# Reading a Nanobody Interface on a TIGR00730 Family Rossmann Fold Protein

The target is a TIGR00730 family Rossmann fold protein from *Listeria*, and the binder is a nanobody.

Target sequence: MMKVCVYCGSNPGNSPIYREQTKLLAKALSDKKCDLVYGGGRLGLMGTIANEMLFYKRSVTGVMPSGLFRSELLHHGLTELVEVSTIPERKSEMMRLSDAFIAMPGGYGTFEEISEVLSYAQLGLHQKPIAFFNVNGFYDGFLKWINACIENGFIPSGQDQLFILESDPKQLVEKLFTYQPPKKVNKWQELDSQKNESGA

Starting nanobody sequence: EVQLVESGGGLVQAGGSLRLSCAASGFTVSSSEMTWYRQAPGKEREWVAAINPNGSTNYADSVKGRFTISRDNSKNTVYLQMNSLKPEDTAVYYCNVLLERPDGTEADYWGQGTQVTVSS

A model of the two together, with the target as the first chain:
Amino acid sequence: MMKVCVYCGSNPGNSPIYREQTKLLAKALSDKKCDLVYGGGRLGLMGTIANEMLFYKRSVTGVMPSGLFRSELLHHGLTELVEVSTIPERKSEMMRLSDAFIAMPGGYGTFEEISEVLSYAQLGLHQKPIAFFNVNGFYDGFLKWINACIENGFIPSGQDQLFILESDPKQLVEKLFTYQPPKKVNKWQELDSQKNESGA
Amino acid sequence: EVQLVESGGGLVQAGGSLRLSCAASGFTVSSSEMTWYRQAPGKEREWVAAINPNGSTNYADSVKGRFTISRDNSKNTVYLQMNSLKPEDTAVYYCNVLLERPDGTEADYWGQGTQVTVSS
Repeated sequence: MMKVCVYCGSNPGNSPIYREQTKLLAKALSDKKCDLVYGGGRLGLMGTIANEMLFYKRSVTGVMPSGLFRSELLHHGLTELVEVSTIPERKSEMMRLSDAFIAMPGGYGTFEEISEVLSYAQLGLHQKPIAFFNVNGFYDGFLKWINACIENGFIPSGQDQLFILESDPKQLVEKLFTYQPPKKVNKWQELDSQKNESGA
Repeated sequence: EVQLVESGGGLVQAGGSLRLSCAASGFTVSSSEMTWYRQAPGKEREWVAAINPNGSTNYADSVKGRFTISRDNSKNTVYLQMNSLKPEDTAVYYCNVLLERPDGTEADYWGQGTQVTVSS
């Protein structure tokens, strides 16, 4: 049984497609008997995925900093609530509890969270699947940005294979189960080599 | 039109029991997470209990083992059975639901509240 961390925001977006596709993602996850780890909120796409997973009788774990948000913003129907002290602890605990990560369409917080997971994968700190749910092309710009990073030498060639970019929820979930991490590039070794060359 | 109407509050001796009701209209209680909150004088509103569409329930630590949330779908009503009542349970009790509107926005709906007073 796979625990999947879903990063999403409290906004439903400006079109019903985002909520509709979130429900289809929840069904795809449930059909594969996945359980949910998420931020614990009840609004927007956060509330949508939590409610759908509970409807399909999957376990839903929320991770929430105590005292940071009003009680009315917390989803109180969760299977488990993990309280932490800080936002960094929340991110760390969500990563620790989870076997795979999905970013829903969202804003700065969603992108920050999935980028940290991606950065840790690049450093070799984990080999867990990372996916972007590309509803209606939402993450096409992210792919362009990554390709620019590779072309200009800021990310090694092949590092765009650290993540899955998928618009179809069933295909996205299938790819989580078949994911093969790319060959690692040891960032610390690379930096040490550059330091030794300039010091010679 | 979405409405929530709480009833069943009153004055009760410590150790006693009360059953609160939340009659709902404009939506189906079995389709949404239904919650109870309470607010004591001079304090912030606090969560008490929740029931999911799938029937699972959750409780605040301060009421676990003493309070039971349930629903009767035929009456479109949610209940809070409160046993072994203590003076610190004295509060206005509110029923709450979060619903999606047709335009995709969300709205919290609250009842007017029902007063529970537990005398020592």

Nothing here was tested at the bench: the structures are computed, and every effect on binding is a model's prediction.

## 1. N52T

The starting design is the first baseline, and each mutant is compared with the best design so far. The binder's N52, in CDR2, uses its side chain to hydrogen-bond to the backbone of the target's G77, and it also rests against that glycine. The swap puts threonine there. Is the target predicted to be bound less tightly after N52T?

Yes, less tightly. T52 still lies against G77, but its hydrogen bond is gone, and nearby N54 loses its own hydrogen bond to the backbone of the target's L54. Threonine is shorter than asparagine and has no amide group, so it probably cannot replace what N52 offers. The baseline stays as it was.

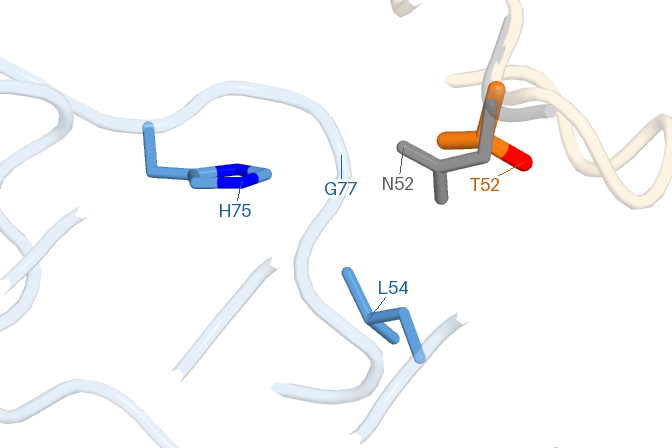
Close-up of N52T, with the old side chain in gray, the new one in orange, and the target's L54, H75 and G77 in blue. Throughout, dashed lines are the polar contacts of just the one model drawn; the text counts only contacts that most of the models share.

## 2. G104K

G104 sits in the binder's CDR3. It has no side chain to offer, but its backbone hydrogen-bonds to the target's R19. The swap introduces lysine, which is long and positively charged. Does G104K weaken the predicted interaction between the binder and the target?

Yes, it weakens the predicted interaction by a wide margin. The model finds no placement of K104 that can be trusted, so there are no new contacts to interpret. A likely problem is size: a long side chain now has to fit where there was none. The baseline keeps G104.

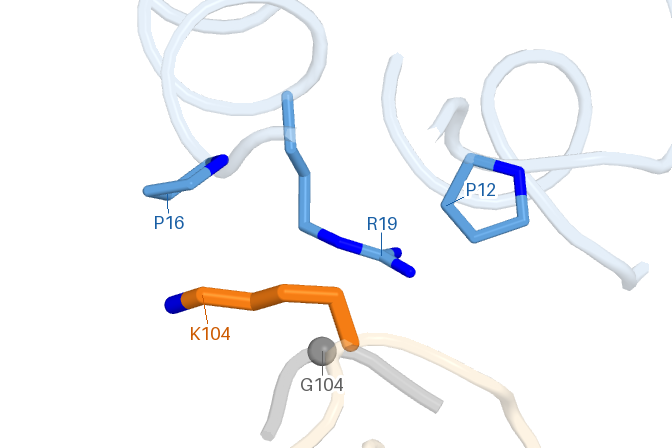
Close-up of G104K, laid onto the earlier design's pose, with the target's P12, P16 and R19.

## 3. N96Y

N96, also in CDR3, hydrogen-bonds to the target's R42. Tyrosine can hydrogen-bond too, but it carries a bulky aromatic ring in place of a small amide. Explain what N96Y does to the predicted binding of the binder.

It impairs predicted binding severely. Again the modelled position of the new residue is too uncertain to read, so the contacts cannot say what goes wrong. The ring's extra bulk may be hard to fit beside R42, but that is only an inference from size. The baseline is unchanged.

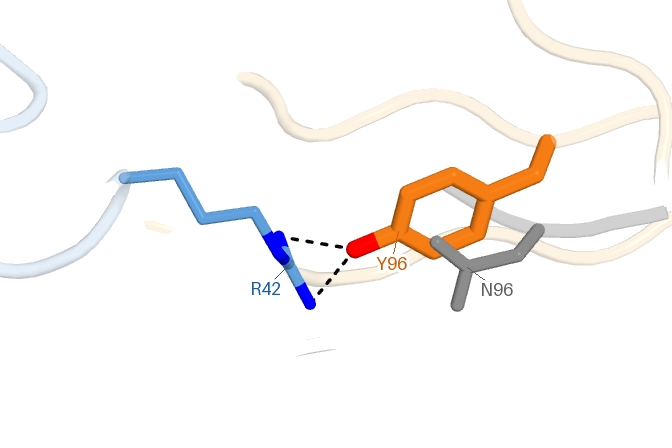
Close-up of N96Y, with the target's R42.

## 4. G104E

This mutant returns to G104, whose backbone hydrogen-bonds to the target's R19. The new residue is glutamate, whose negative charge is opposite to that of R19. Is G104E predicted to be deleterious to binding of the target?

Yes, strongly deleterious. E104 has no reliable modelled position, so no salt bridge with R19 can be claimed. Taken with G104K, the result is instructive: a positive and a negative side chain both fail badly in the predictions, so charge alone is a poor explanation. What they share is bulk at a position that had none. G104 stays in the baseline.

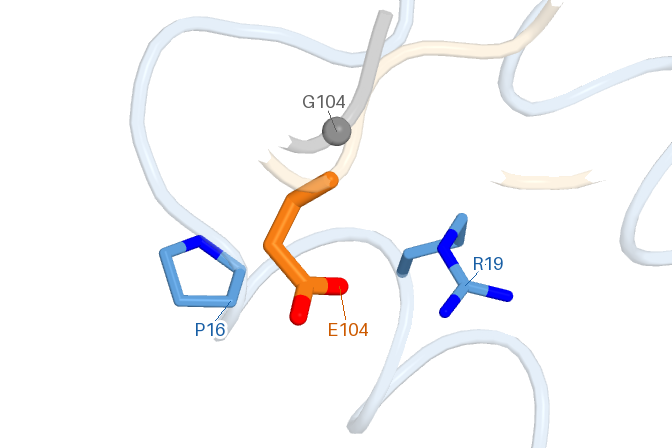
Close-up of G104E, with the target's P16 and R19.

## 5. E33Q

E33 lies in CDR1, where its side chain hydrogen-bonds to the backbone of the target's H76 and G77. Glutamine is nearly the same size but has no charge. Is predicted binding to the target preserved, improved, or reduced following E33Q?

Improved. The contacts do not make this obvious: Q33 merely comes near H75, H76 and G77, without the firm hydrogen bonds of E33. Elsewhere, N58 now lies against H76 and the backbone of R45 hydrogen-bonds to S71, while N96 loses its hydrogen bond to R42. One plausible reason is that a neutral side chain costs less to bury than a charged one. Q33 is carried forward in the new baseline.

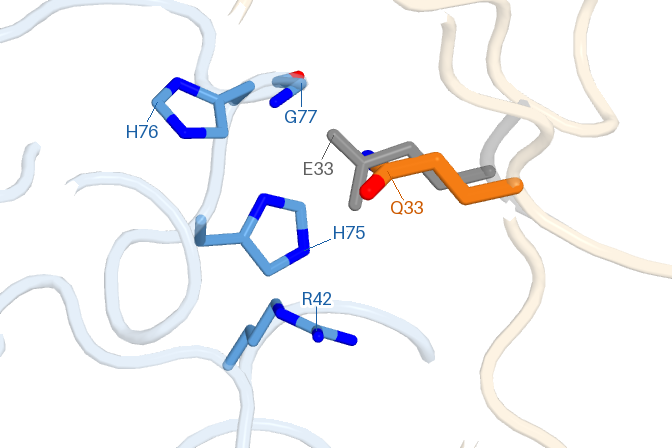
Close-up of E33Q, with the target's R42, H75, H76 and G77.

## 6. N52R

In the new baseline, N52 still hydrogen-bonds to the backbone of the target's G77 and rests against it. Arginine is far longer than asparagine and positively charged. Is the target predicted to be bound less tightly after N52R?

Yes, much less tightly. R52 actually keeps a hydrogen bond to the backbone of G77 and touches both L54 and G77. The cost appears around it: N54 loses its hydrogen bond to the backbone of L54, as it did in N52T, and N58 no longer lies against H76. The backbone hydrogen bond to S71 passes from R45 to W47. Arginine's size probably disturbs its neighbors. The baseline keeps N52.

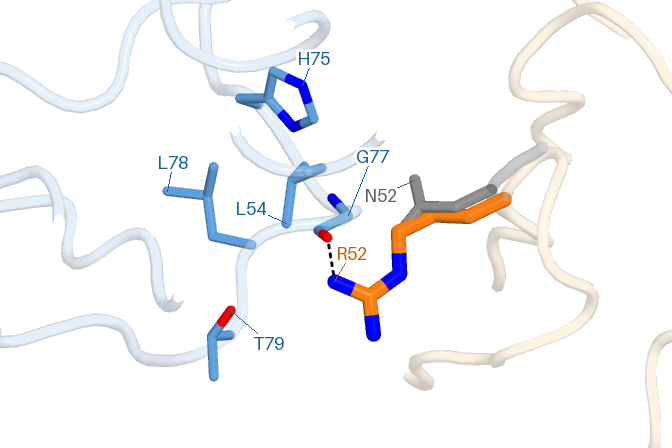
Close-up of N52R, with the target's L54, H75, G77, L78 and T79.

## 7. E106D

E106, in CDR3, does several jobs at once. It forms a salt bridge with the target's R19, lies against R19 and L43, and hydrogen-bonds to the backbone of G44. Aspartate has the same charge on a side chain one carbon shorter. Does E106D weaken the predicted interaction between the binder and the target?

No, the predicted interaction tightens. D106 keeps the salt bridge with R19, the contact with L43 and the hydrogen bond to G44. The backbone of W47 gains a hydrogen bond to S71, while E100 loses its salt bridge with R19. The tally of contacts does not clearly account for the gain; perhaps the shorter acid does the same work with a better fit. D106 joins Q33 in the baseline.

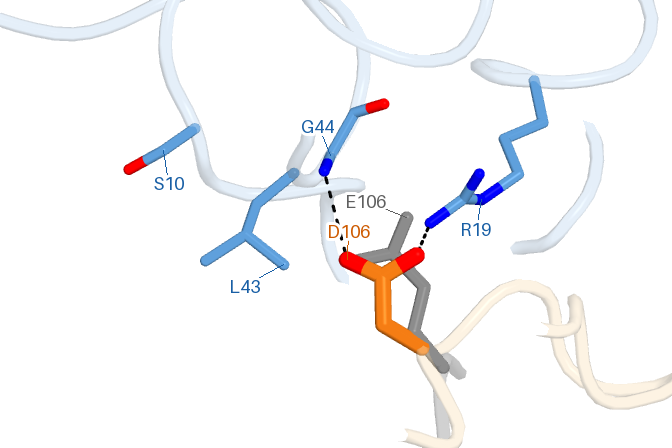
Close-up of E106D, with the target's S10, R19, L43 and G44.

## 8. L98Y

L98 is a nonpolar residue of CDR3 that nestles against the target's R42 and L43. Tyrosine is larger, aromatic, and able to hydrogen-bond. Explain what L98Y does to the predicted binding of the binder.

It impairs predicted binding badly, although several contacts are gained. Y98 touches L43 and hydrogen-bonds to the backbone of G44, E100 reaches R19 and T48, and the backbone of R101 hydrogen-bonds to R19. Against this, Y98 gives up R42, N52 loses both its contacts with G77, and N58 loses its hydrogen bond to the backbone of H76. The larger ring probably shifts the binder enough to spoil its CDR2 contacts. L98 remains in the baseline.

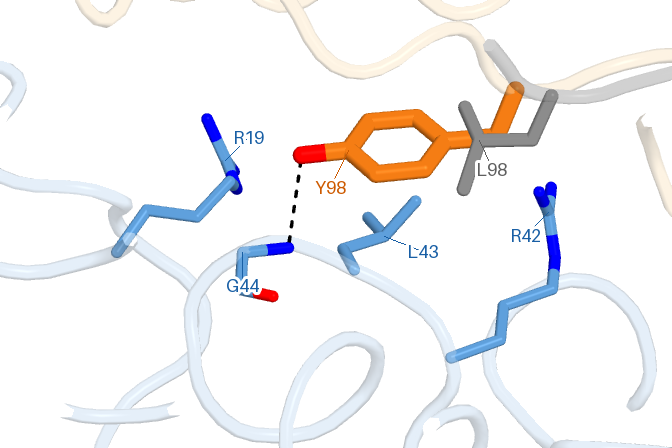
Close-up of L98Y, with the target's R19, R42, L43 and G44.

## 9. L98W

The same leucine, resting against R42 and L43, is now replaced by tryptophan, which is larger still and mostly nonpolar. Is L98W predicted to be deleterious to binding of the target?

Yes, strongly deleterious. W98 lies against L43 and G47 but no longer against R42. E100 gains a salt bridge with R19, and the backbone of R45 loses its hydrogen bond to S71. Both aromatic swaps at this position give up R42 and fare far worse in the predictions, which suggests that the site has little room for a big ring. The baseline is unchanged.

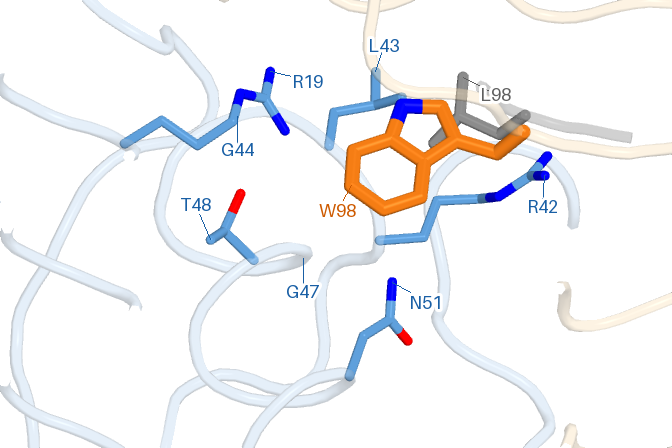
Close-up of L98W, with the target's R19, R42, L43, G44, G47, T48 and N51.

## 10. A50L

A50, in CDR2, is a small residue resting against the target's H76. Leucine is also nonpolar but considerably larger. Is predicted binding to the target preserved, improved, or reduced following A50L?

Reduced. L50 touches more of the target than A50 did, reaching G77 as well as H76, and E100 gains a salt bridge with R19. However, N58 no longer lies against H76, and the backbone of R45 loses its hydrogen bond to S71. The larger side chain may crowd its neighbors, so more contact at one position need not mean better predicted binding overall. A50 stays.

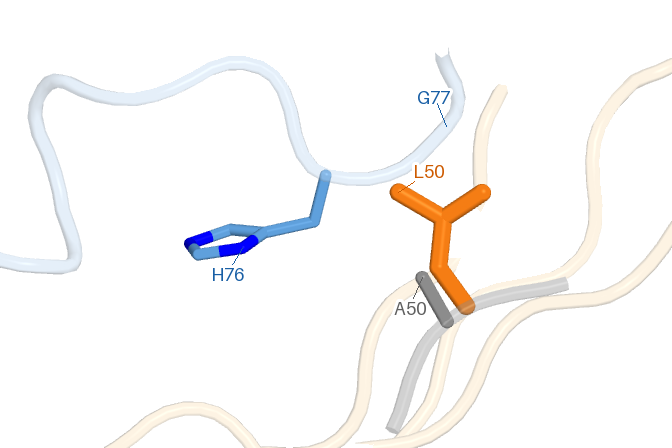
Close-up of A50L, with the target's H76 and G77.

## 11. N58Y

N58, in CDR2, hydrogen-bonds through its side chain to the backbone of the target's H76 and rests against H76 and G77. Tyrosine is much bigger, but it too can combine contact with hydrogen bonding. Is the target predicted to be bound less tightly after N58Y?

No, about equally tightly. Y58 still lies against H76 and G77, and it now hydrogen-bonds to the backbone of G77 instead of H76. E100 gains a salt bridge with R19, while A50 loses its contact with H76, N52 its packing against G77, and L98 its contact with R42. Tyrosine seems able to replace asparagine's role here, with gains and losses roughly balancing. With no predicted advantage, the swap is not carried forward.

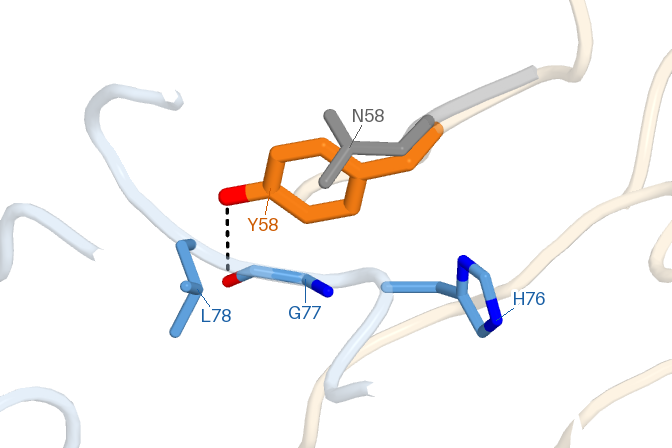
Close-up of N58Y, with the target's H76, G77 and L78.

## 12. E100Q

In the current baseline, E100 of CDR3 rests against the target's R19 and forms a salt bridge with K23. Glutamine keeps the size and removes the charge. Does E100Q weaken the predicted interaction between the binder and the target?

Yes, it weakens the predicted interaction. Q100 still lies against R19, but the salt bridge with K23 is lost. A neutral side chain cannot form one, and that is the likely reason, since no other contact changes. E100 stays in the baseline.

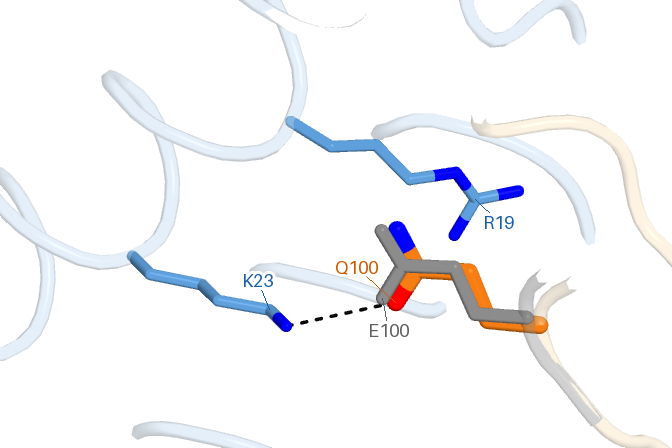
Close-up of E100Q, with the target's R19 and K23.

## 13. A50D

A50 is again the position, with its small nonpolar side chain against the target's H76. Aspartate is somewhat larger and negatively charged. Explain what A50D does to the predicted binding of the binder.

It impairs predicted binding severely. The model cannot place D50 dependably, so its contacts explain nothing. A charged group is probably costly to bury where a small nonpolar one sat. The baseline keeps A50.

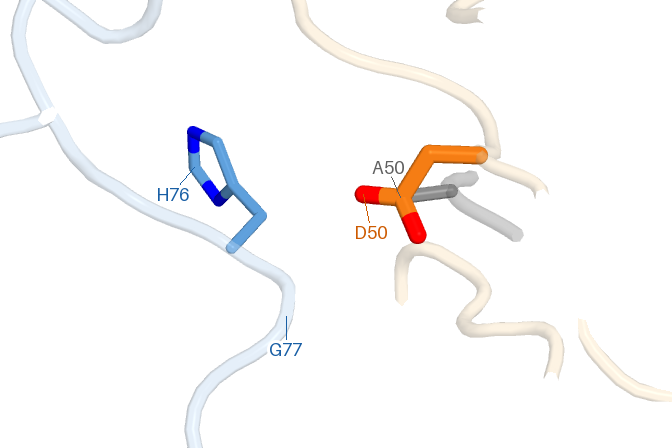
Close-up of A50D, with the target's H76 and G77.

## 14. D106L

D106, carried forward earlier, forms a salt bridge with the target's R19, touches L43 and hydrogen-bonds to the backbone of G44. Leucine might suit L43, but it has neither charge nor hydrogen-bonding groups in its side chain. Is D106L predicted to be deleterious to binding of the target?

Yes, strongly deleterious. No dependable position emerges for L106. Whatever its position, its side chain cannot form the salt bridge or the hydrogen bond that D106 made, which is the likely reason. D106 stays.

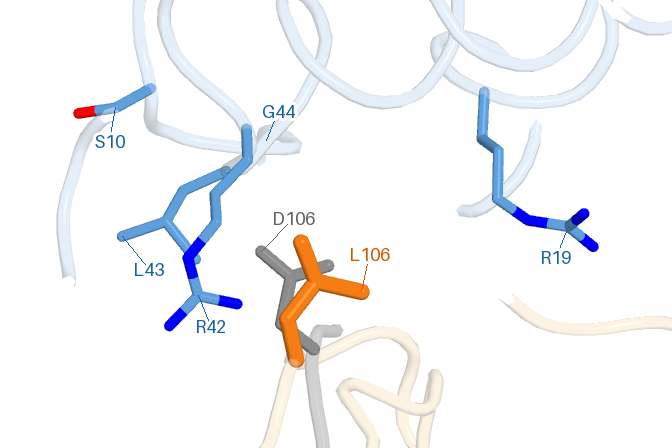
Close-up of D106L, with the target's S10, R19, R42, L43 and G44.

## 15. Q33L

Q33, in CDR1, comes close to the target's H75, H76 and G77 without gripping any of them firmly. Leucine is similar in length but wholly nonpolar. Is predicted binding to the target preserved, improved, or reduced following Q33L?

Improved. L33 now rests firmly against H75 and G77, although N58 loses its contact with H76. Leucine has no polar group that would need a partner once buried, which probably helps. This fits the earlier gain at the same position, when glutamate gave way to neutral glutamine. L33 replaces Q33 in the baseline.

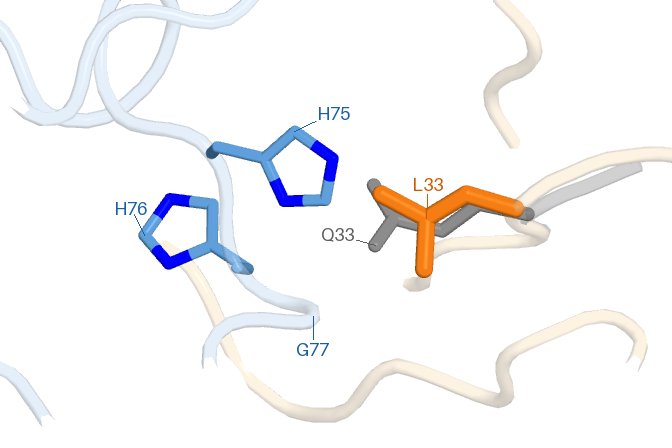
Close-up of Q33L, with the target's H75, H76 and G77.

## 16. A50G

One more swap at A50, the small residue against the target's H76: glycine removes the side chain altogether. Is the target predicted to be bound less tightly after A50G?

Yes, much less tightly. G50 makes no lasting contact with the target, and W110 loses its contact with E72, though E100 gains a salt bridge with R19. Without a side chain, glycine cannot fill the space that alanine did, and its added flexibility may also hurt. The baseline stands.

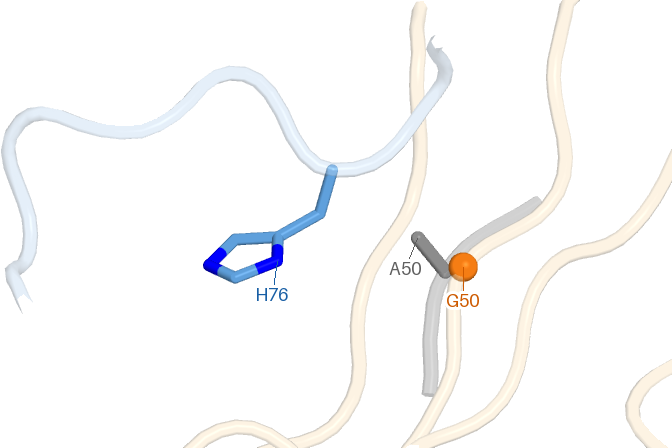
Close-up of A50G, with the target's H76.

## The best design

The overall best is the baseline after Q33L. It differs from the start by E33L, reached by way of glutamine, and E106D. It is predicted to bind far better than the starting design.

Final nanobody sequence: EVQLVESGGGLVQAGGSLRLSCAASGFTVSSSLMTWYRQAPGKEREWVAAINPNGSTNYADSVKGRFTISRDNSKNTVYLQMNSLKPEDTAVYYCNVLLERPDGTDADYWGQGTQVTVSS

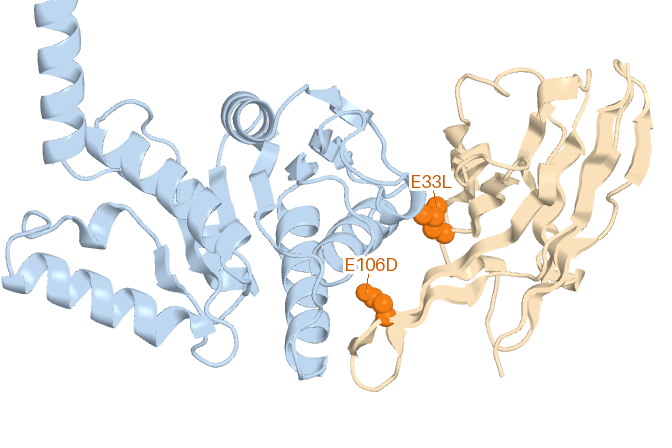
The whole final complex, with the target in pale blue, the binder in pale orange, and the side chains that differ from the start, L33 and D106, as orange spheres.

## What this target wants from a binder

The predictions favor a binder that meets two parts of the target. Against the H75–G77 loop, they favor a neutral side chain at position 33, with leucine ahead of glutamine and glutamine ahead of glutamate. Position 50 wants alanine: leucine is predicted to be worse, and glycine and aspartate far worse. Position 52 wants asparagine, since both the smaller threonine and the larger arginine lose out. Position 58 is more forgiving, with asparagine and tyrosine about equal.

Against the basic residues R19, K23 and R42, the predictions favor well-placed acids. Position 100 wants its negative charge, and position 106 wants a short acid, with aspartate ahead of glutamate and leucine far behind. Position 98 favors leucine over large aromatics, and position 96 favors asparagine over tyrosine. Position 104 favors glycine, because side chains of either charge do badly there.

The things to avoid, then, are bulk at 104, big rings at 96 and 98, a charge at 33 or 50, and loss of the acids at 100 and 106. D108, which pairs with R42, and N54, which hydrogen-bonds to the backbone of L54, also look useful in the final model, but no swap tests them directly. Finally, counting contacts is not enough: several mutants gain some and are still predicted to bind worse.